# Minibinder design against an HNH endonuclease

The target is an HNH endonuclease from Gammaproteobacteria.

Target sequence: MAAPAPFFSHVDRVLADFAKKDKPTSADFAAIQALGVFYDKLDKYRIAANNMADSALKSEGHNSTRLARHMALAGDCRPSEKCDCHAIISGGHQKAIAARAIMAWLKFRIDDPHNGAWLPRDWEDRRHMPAHLQNAVPHKRIHHDQYFNWLGNRINWITITSADQLVFTLHFIRRSLQQGSVPPAVMPQTGRV

Starting binder: MSKREREKAEDRKDYLKLMEENKDKLTSDKKMILRTIFNYLLENVPSKDTIPAFRIVLKYFLQ

Predicted structure:
Amino acid sequence: MAAPAPFFSHVDRVLADFAKKDKPTSADFAAIQALGVFYDKLDKYRIAANNMADSALKSEGHNSTRLARHMALAGDCRPSEKCDCHAIISGGHQKAIAARAIMAWLKFRIDDPHNGAWLPRDWEDRRHMPAHLQNAVPHKRIHHDQYFNWLGNRINWITITSADQLVFTLHFIRRSLQQGSVPPAVMPQTGRV
Amino acid sequence: MSKREREKAEDRKDYLKLMEENKDKLTSDKKMILRTIFNYLLENVPSKDTIPAFRIVLKYFLQ
């Protein structure tokens, strides 16, 4: 399957507009050059996984700033100052070890943008999100044990047999969190019952 | 201060004005990326192109 979605990266949009110009300027070329450096950086991050040992991939530390940068480079920019970039598969938690082993097997690094999801920080931050994220699970309100059980039911050796299946499942989990379409135990409604 | 240092100082001044003018349209992640792109341009392209190229990039981050 071709990797690019209909939504293009910033560099792809600049290239498309550049190709339409009759008389591009030196500034047009400089803009493309600068954007290419950033796009190349995400590609180099991903390609390096092919030369990493499974132990290095499984143990690579998560960096939320790095994930947020990779999300933006993939065309999914931070939607509000009141949100967190959630790592769908946790970099440090012992209950995520099996999911990290699958990532390592498929040569995904922990801060690949496929592993990211923008979530409001807490209940009150939902109103600062775009309309399609106002029902999202607040990052601070994820019940960790129930979340890891839910994650493990979707990401395991039976359900994930290819990189494409991992990506599809990560996007399903992202969409579920962002729509608030998770099992009730994953997002307890403290003080509402 | 050398000619190159003066040109960079003027380009930084213009960059800061552009970022301030558009701050309400930019998240912290977009600002971080734009700052790094500006610093790349400042060090790697002729001064005559630094701000014009930055304006082109900025347009796509404001959409």

All structures here are models, and the effects on binding are estimates that no experiment has tested.

## Helices 2 and 3 and the loop before helix 2

Round 1 makes Thr27→Val + Ala53→Gly + Tyr60→Glu in the binder, for a large predicted loss, with no reliable placement on the target. Originally, Thr27 rests against target Arg78, Ala53 meets target Ala27, Ala30 and Ala31, and Tyr60 lies along target Arg13, Val14 and Asp17, hydrogen-bonding to Asp17. Glutamate beside that aspartate may be repelled, though the substitutions cannot be judged separately.

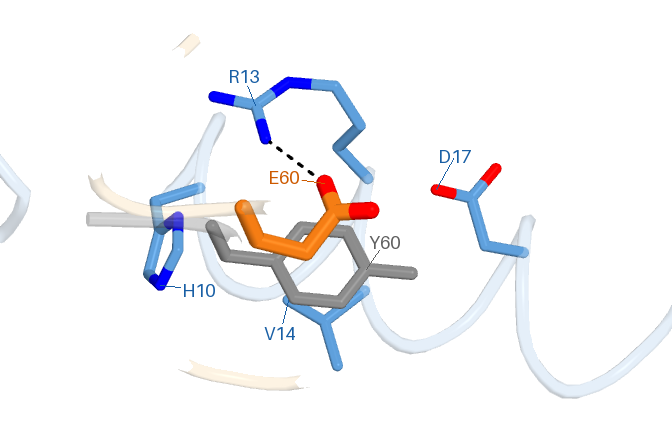
Binder Tyr60→Glu near target His10, Arg13, Val14 and Asp17, with the old side chain gray, the new one orange and target residues blue. These views use one predicted model apiece and draw its polar contacts as dashes; the description keeps to bonds found in a majority of the models.

In round 2, Met32→Glu + Ile37→Thr + Leu41→Lys ranks far lower than the running best, still the starting design, and the binding mode becomes uncertain. Binder Met32 only grazes target Arg69, whereas Ile37 contacts target Phe38 and Leu41 covers target Ala30 and Ala34. Polar or charged groups probably suit this nonpolar patch poorly.

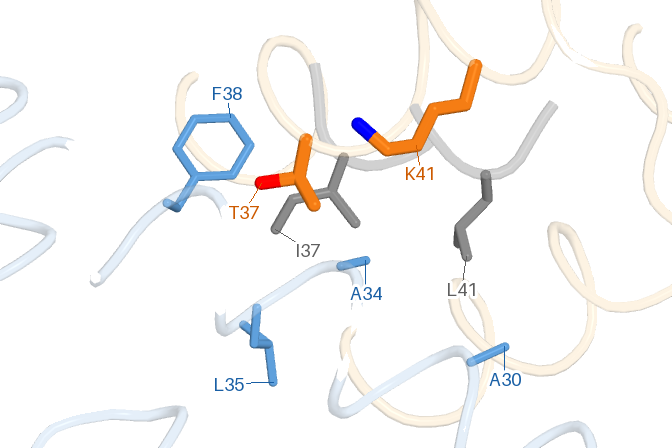
Binder Leu41→Lys + Ile37→Thr, overlaid on the earlier pose, with target Ala30, Ala34, Leu35 and Phe38.

Round 3 tries Ala53→Val + Ile56→Leu + Phe61→Glu, which is expected to be a much weaker binder. The model cannot place it with confidence. Binder Ala53 and Ile56 both sit against target Ala27 and Ala31, where reshaped side chains could crowd the helices. Glutamate also removes the binder ring that meets target His10.

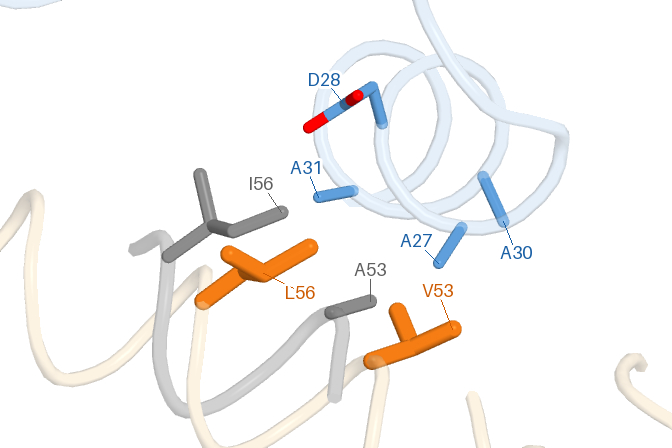
Binder Ala53→Val + Ile56→Leu beside target Ala27, Asp28, Ala30 and Ala31.

With Asp29→Glu + Ile33→Ser + Phe61→Ala in round 4, the modelled interface deteriorates sharply, leaving no dependable arrangement. Binder Asp29 forms a salt bridge with target Arg78, and glutamate keeps the charge but changes its reach. The other substitutions strip away nonpolar surface, at Ile33 near target Phe38, Arg69 and Ala72, and at Phe61 against target His10.

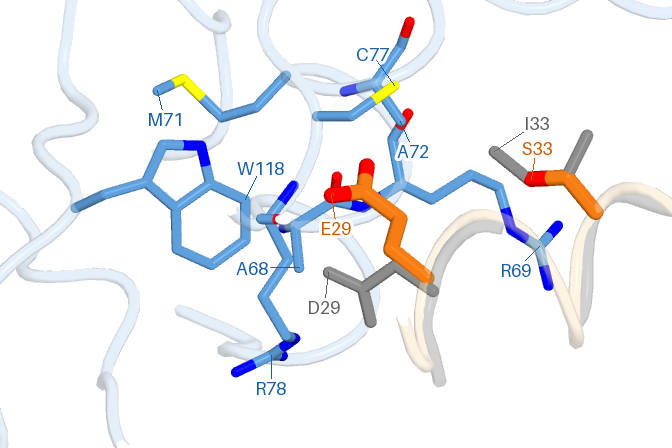
Binder Asp29→Glu + Ile33→Ser, overlaid on the earlier pose, near target Arg69, Ala72, Cys77 and Arg78.

Round 5, Thr36→Trp + Val57→Ile + Tyr60→His, ranks much lower and yields no trustworthy complex. Binder Thr36 touches target Phe38, and Val57 fits against target Ala31 and Leu35, so the larger replacements may lack room. Histidine may also fall short of target Asp17, which Tyr60 reaches with its hydroxyl.

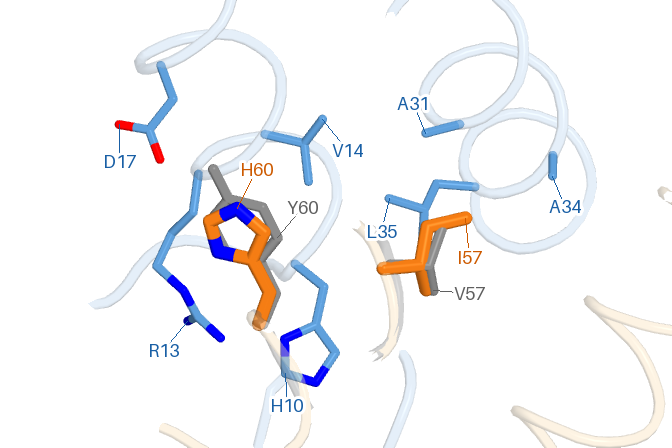
Binder Tyr60→His + Val57→Ile, overlaid on the earlier pose, with target Val14, Asp17, Ala31 and Leu35.

Asp29→Trp + Met32→Ser + Ile37→Phe brings a large predicted loss in round 6, with the binder's position unresolved. Tryptophan cannot reproduce the charge pairing with target Arg78, and a ring at binder position 37 might crowd target Phe38. Met32 has little contact to give up.

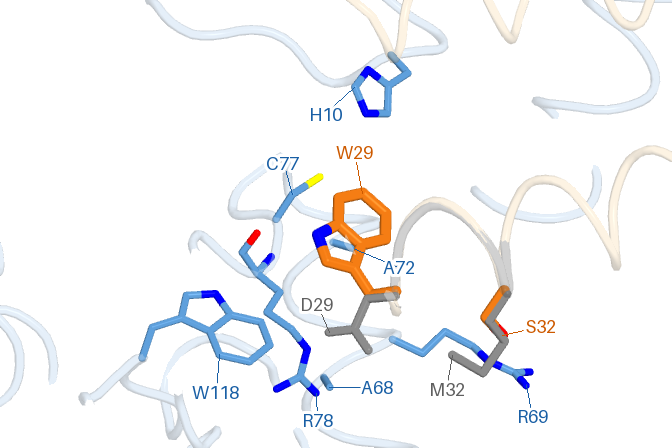
Binder Asp29→Trp + Met32→Ser, overlaid on the earlier pose, near target Arg69, Ala72 and Arg78.

Round 7 introduces Ile37→Leu + Asp49→Glu + Tyr60→Lys and is expected to be a weaker binder. Leu37 keeps target Phe38 and adds target Ala34 and Leu35. Glu49 retains the hydrogen bond to target Ser26 and trades packing against target Ala27 for a bond to its backbone. Lys60 keeps target Val14 and forms a salt bridge with target Asp17, but loses target Arg13.

Elsewhere, binder Ile33 gains contact with target Ala72, while binder Lys48 loses its hydrogen bond to target Ser26 and binder Ala53 leaves target Ala31. The new contacts apparently fail to repay the lost ones.

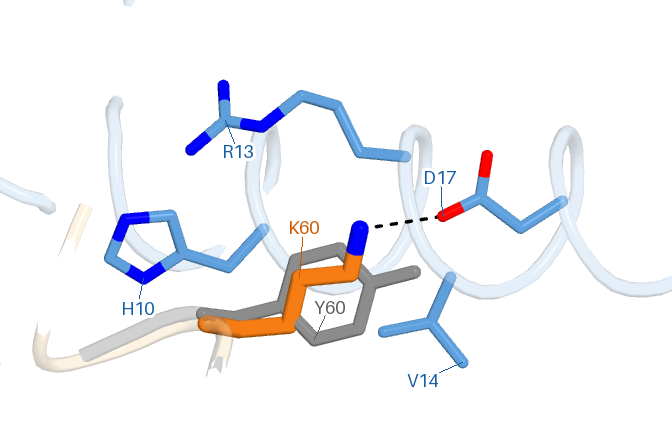
Binder Tyr60→Lys with target His10, Arg13, Val14 and Asp17.

In round 8, Asp29→Glu + Ala53→Asp + Phe61→Glu ranks far lower, with no convincing docked structure. Aspartate at binder position 53 would press a charge against target Ala27, Ala30 and Ala31, which cannot compensate for the water it sheds. The Arg78 salt bridge and the His10 contact on the target may suffer too.

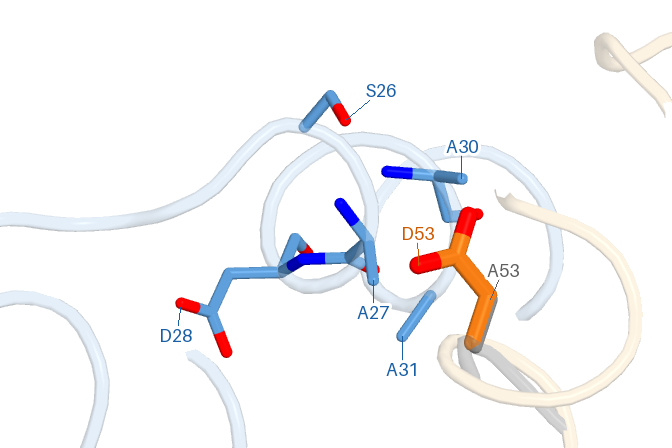
Binder Ala53→Asp, overlaid on the earlier pose, with target Ser26, Ala27, Asp28, Ala30 and Ala31.

## The ends of the interface and the middle of helix 2

Round 9 combines Ser28→Tyr + Asp29→Trp + Asp49→Asn, and the modelled interface deteriorates badly, with no clear binding position. Binder Ser28 hydrogen-bonds to target Glu81 through both side chain and backbone, next to Asp29's salt bridge with target Arg78. Two bulky rings plausibly disrupt this compact polar cluster. At the other end, asparagine removes a charge beside target Ser26.

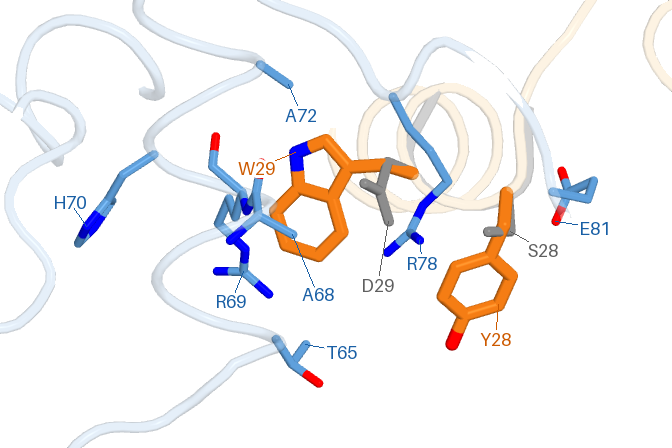
Binder Asp29→Trp + Ser28→Tyr, overlaid on the earlier pose, near target Arg69, Arg78 and Glu81.

For Ile37→Val + Asp49→Glu + Pro52→Ala, round 10 gives a large predicted loss and no reliable fit. Valine shortens the side chain meeting target Phe38, while binder Pro52 only brushes target Ala27. Glu49 could still bond to target Ser26 in round 7, so the contacts do not readily explain a loss this large.

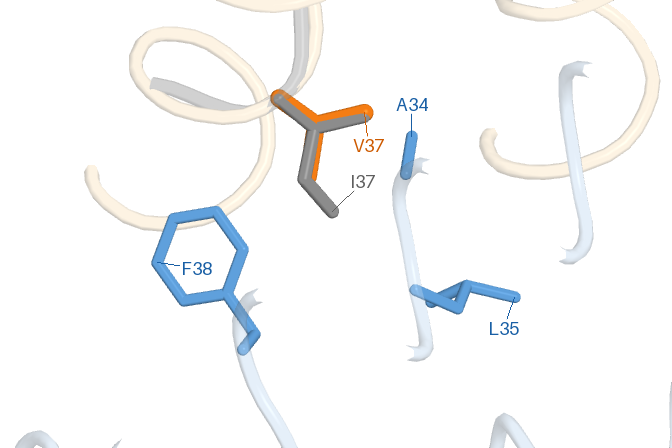
Binder Ile37→Val, overlaid on the earlier pose, with target Ala34, Leu35 and Phe38.

Round 11, Thr27→Leu + Asp49→Leu + Phe61→Trp, is expected to be a far weaker binder, and its placement is uncertain. Leucine cannot make Asp49's side-chain hydrogen bond to target Ser26. The other substitutions add bulk against target Arg78 and His10, possibly more than fits.

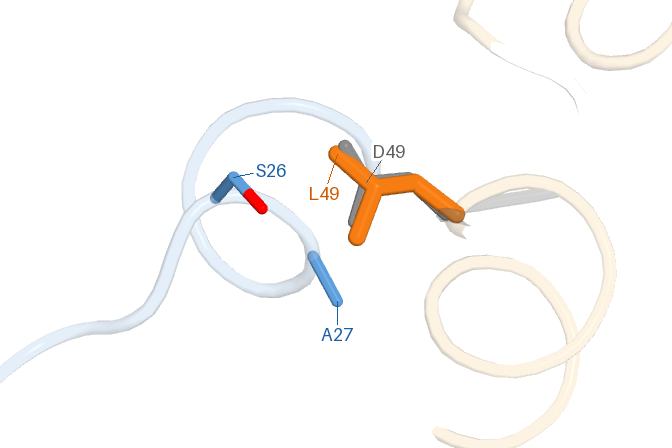
Binder Asp49→Leu, overlaid on the earlier pose, beside target Ser26 and Ala27.

Round 12, Met1→Ser + Ile33→Leu + Thr36→Glu, ranks higher and becomes the running best. Where Ile33 only skims the surface, Leu33 settles against target Ala72 and Leu73. Glu36 keeps the contact with target Phe38 and adds a salt bridge to target Arg69, and binder Tyr40 now reaches Phe38 too. Binder position 1 has no lasting contact in either form. The packing and charge pairing probably account for the gain, in unknown proportions.

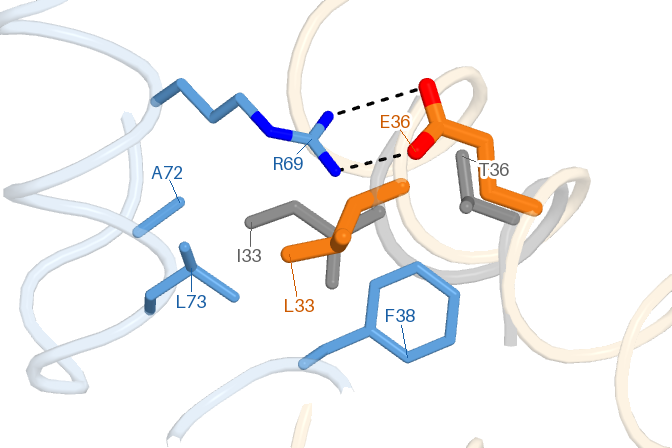
Binder Ile33→Leu + Thr36→Glu with target Phe38, Arg69, Ala72 and Leu73.

Applied to that design, Ser28→Asp + Glu36→Tyr + Asp49→Asn produces a large predicted loss in round 13. The binder moves to a different pose, where Tyr36 lies against target Val11, Leu15 and Ile47 and hydrogen-bonds to target Asp12. The salt bridge to target Arg69 is gone, and binder positions 28 and 49 lose their bonds to target Glu81 and Ser26. Repulsion between Asp28 and Glu81 may contribute to the move.

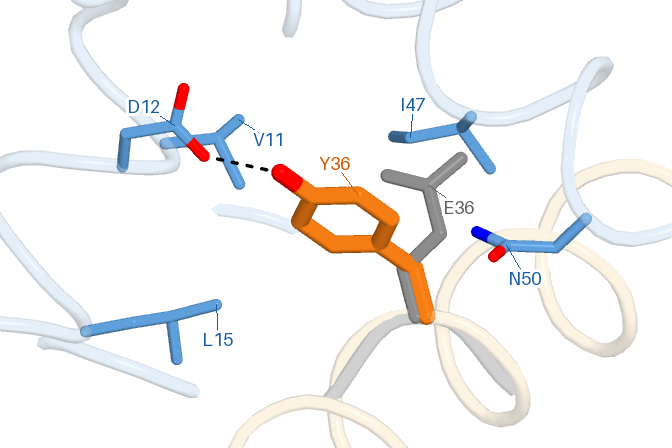
Binder Glu36→Tyr, with the old binder laid onto the new pose, near target Val11, Asp12, Leu15 and Ile47.

## Helix 3 and positions outside the contact surface

With Lys8→Met + Met32→Glu + Ala53→Gly in round 14, the modelled interface improves, and the variant replaces the running best. Binder positions 8 and 32 make no consistent target contact before or after. Gly53 only lightly touches the three target alanines that Ala53 rests on, while binder Leu33 gains target Phe38. A small settling of the helices is possible, but the contacts leave the gain largely unexplained. Glu32 and Gly53 are tolerated here, which points toward their companion substitutions in rounds 1 and 2.

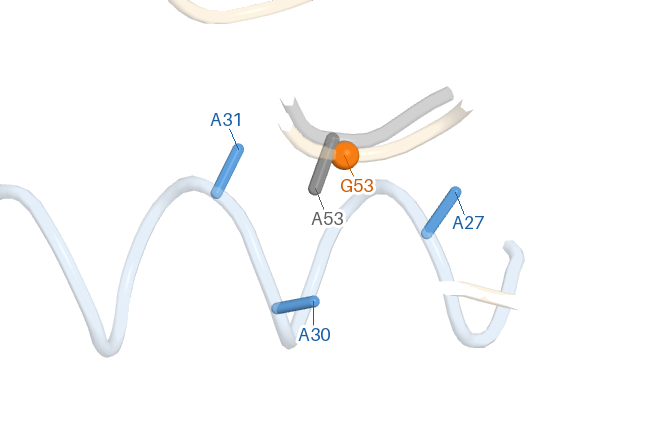
Binder Ala53→Gly facing target Ala27, Ala30 and Ala31.

Round 15 adds Asp11→Asn + Thr27→Val + Tyr60→Glu and ranks far lower, with no credible pose. Binder Asp11 has no regular target contact. Thr27 now touches target Arg78 and Ser80 and hydrogen-bonds to the Arg78 backbone, which valine's side chain cannot do. Glu60 again replaces a hydrogen-bonding ring with a like charge beside target Asp17. This pair also appears in round 1, suggesting that at least one of the two is harmful.

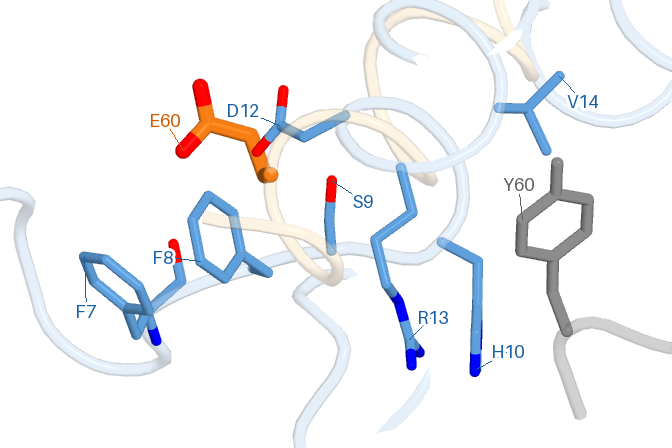
Binder Tyr60→Glu, overlaid on the earlier pose, near target His10, Asp12, Arg13 and Val14.

## The complex as a whole

The best design is that of round 14, carrying Met1→Ser + Lys8→Met + Met32→Glu + Ile33→Leu + Thr36→Glu + Ala53→Gly. It ranks far higher than the start, and its interface is predicted with confidence.

Final binder: SSKREREMAEDRKDYLKLMEENKDKLTSDKKELLREIFNYLLENVPSKDTIPGFRIVLKYFLQ

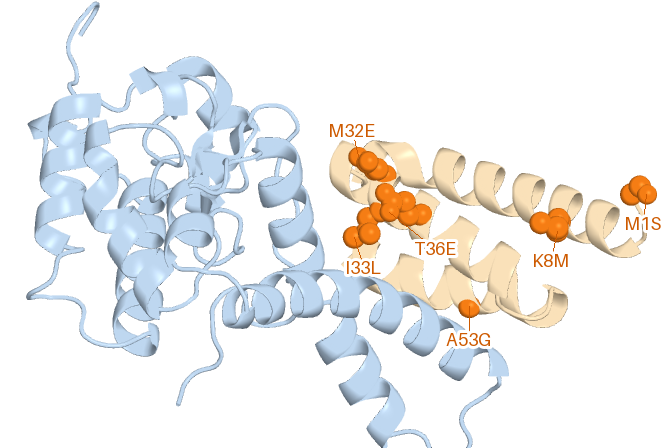
The final complex, with the target pale blue, the binder pale orange and side chains that differ from the start as orange spheres.

## What the target wants from a binder

The predictions favor a close-fitting, mostly nonpolar center. Binder Ile37, Tyr40, Leu41, Val45, Ile56 and Val57 cover the target helix from Ala27 to Phe38, with Tyr40 also hydrogen-bonding to target Gln33. Binder position 53 fares best when tiny, and leucine at 33 reaches target Phe38, Ala72 and Leu73.

Around that center, the models favor matched polar groups: binder Thr27, Ser28 and Asp29 for the target's Arg78–Glu81 loop, Glu36 for target Arg69, and Lys48 and Asp49 for target Ser26. The aromatic side chains of binder Tyr60 and Phe61 cover the target's His10–Asp17 stretch, and every variant replacing either ranks lower.

Since substitutions always come in groups, the cautions are inferences. The predictions disfavor charges against the target's alanines, acids facing target Asp17 or Glu81, bulky rings at binder positions 28, 29 and 36, and loss of the hydrogen-bonding groups at the edges.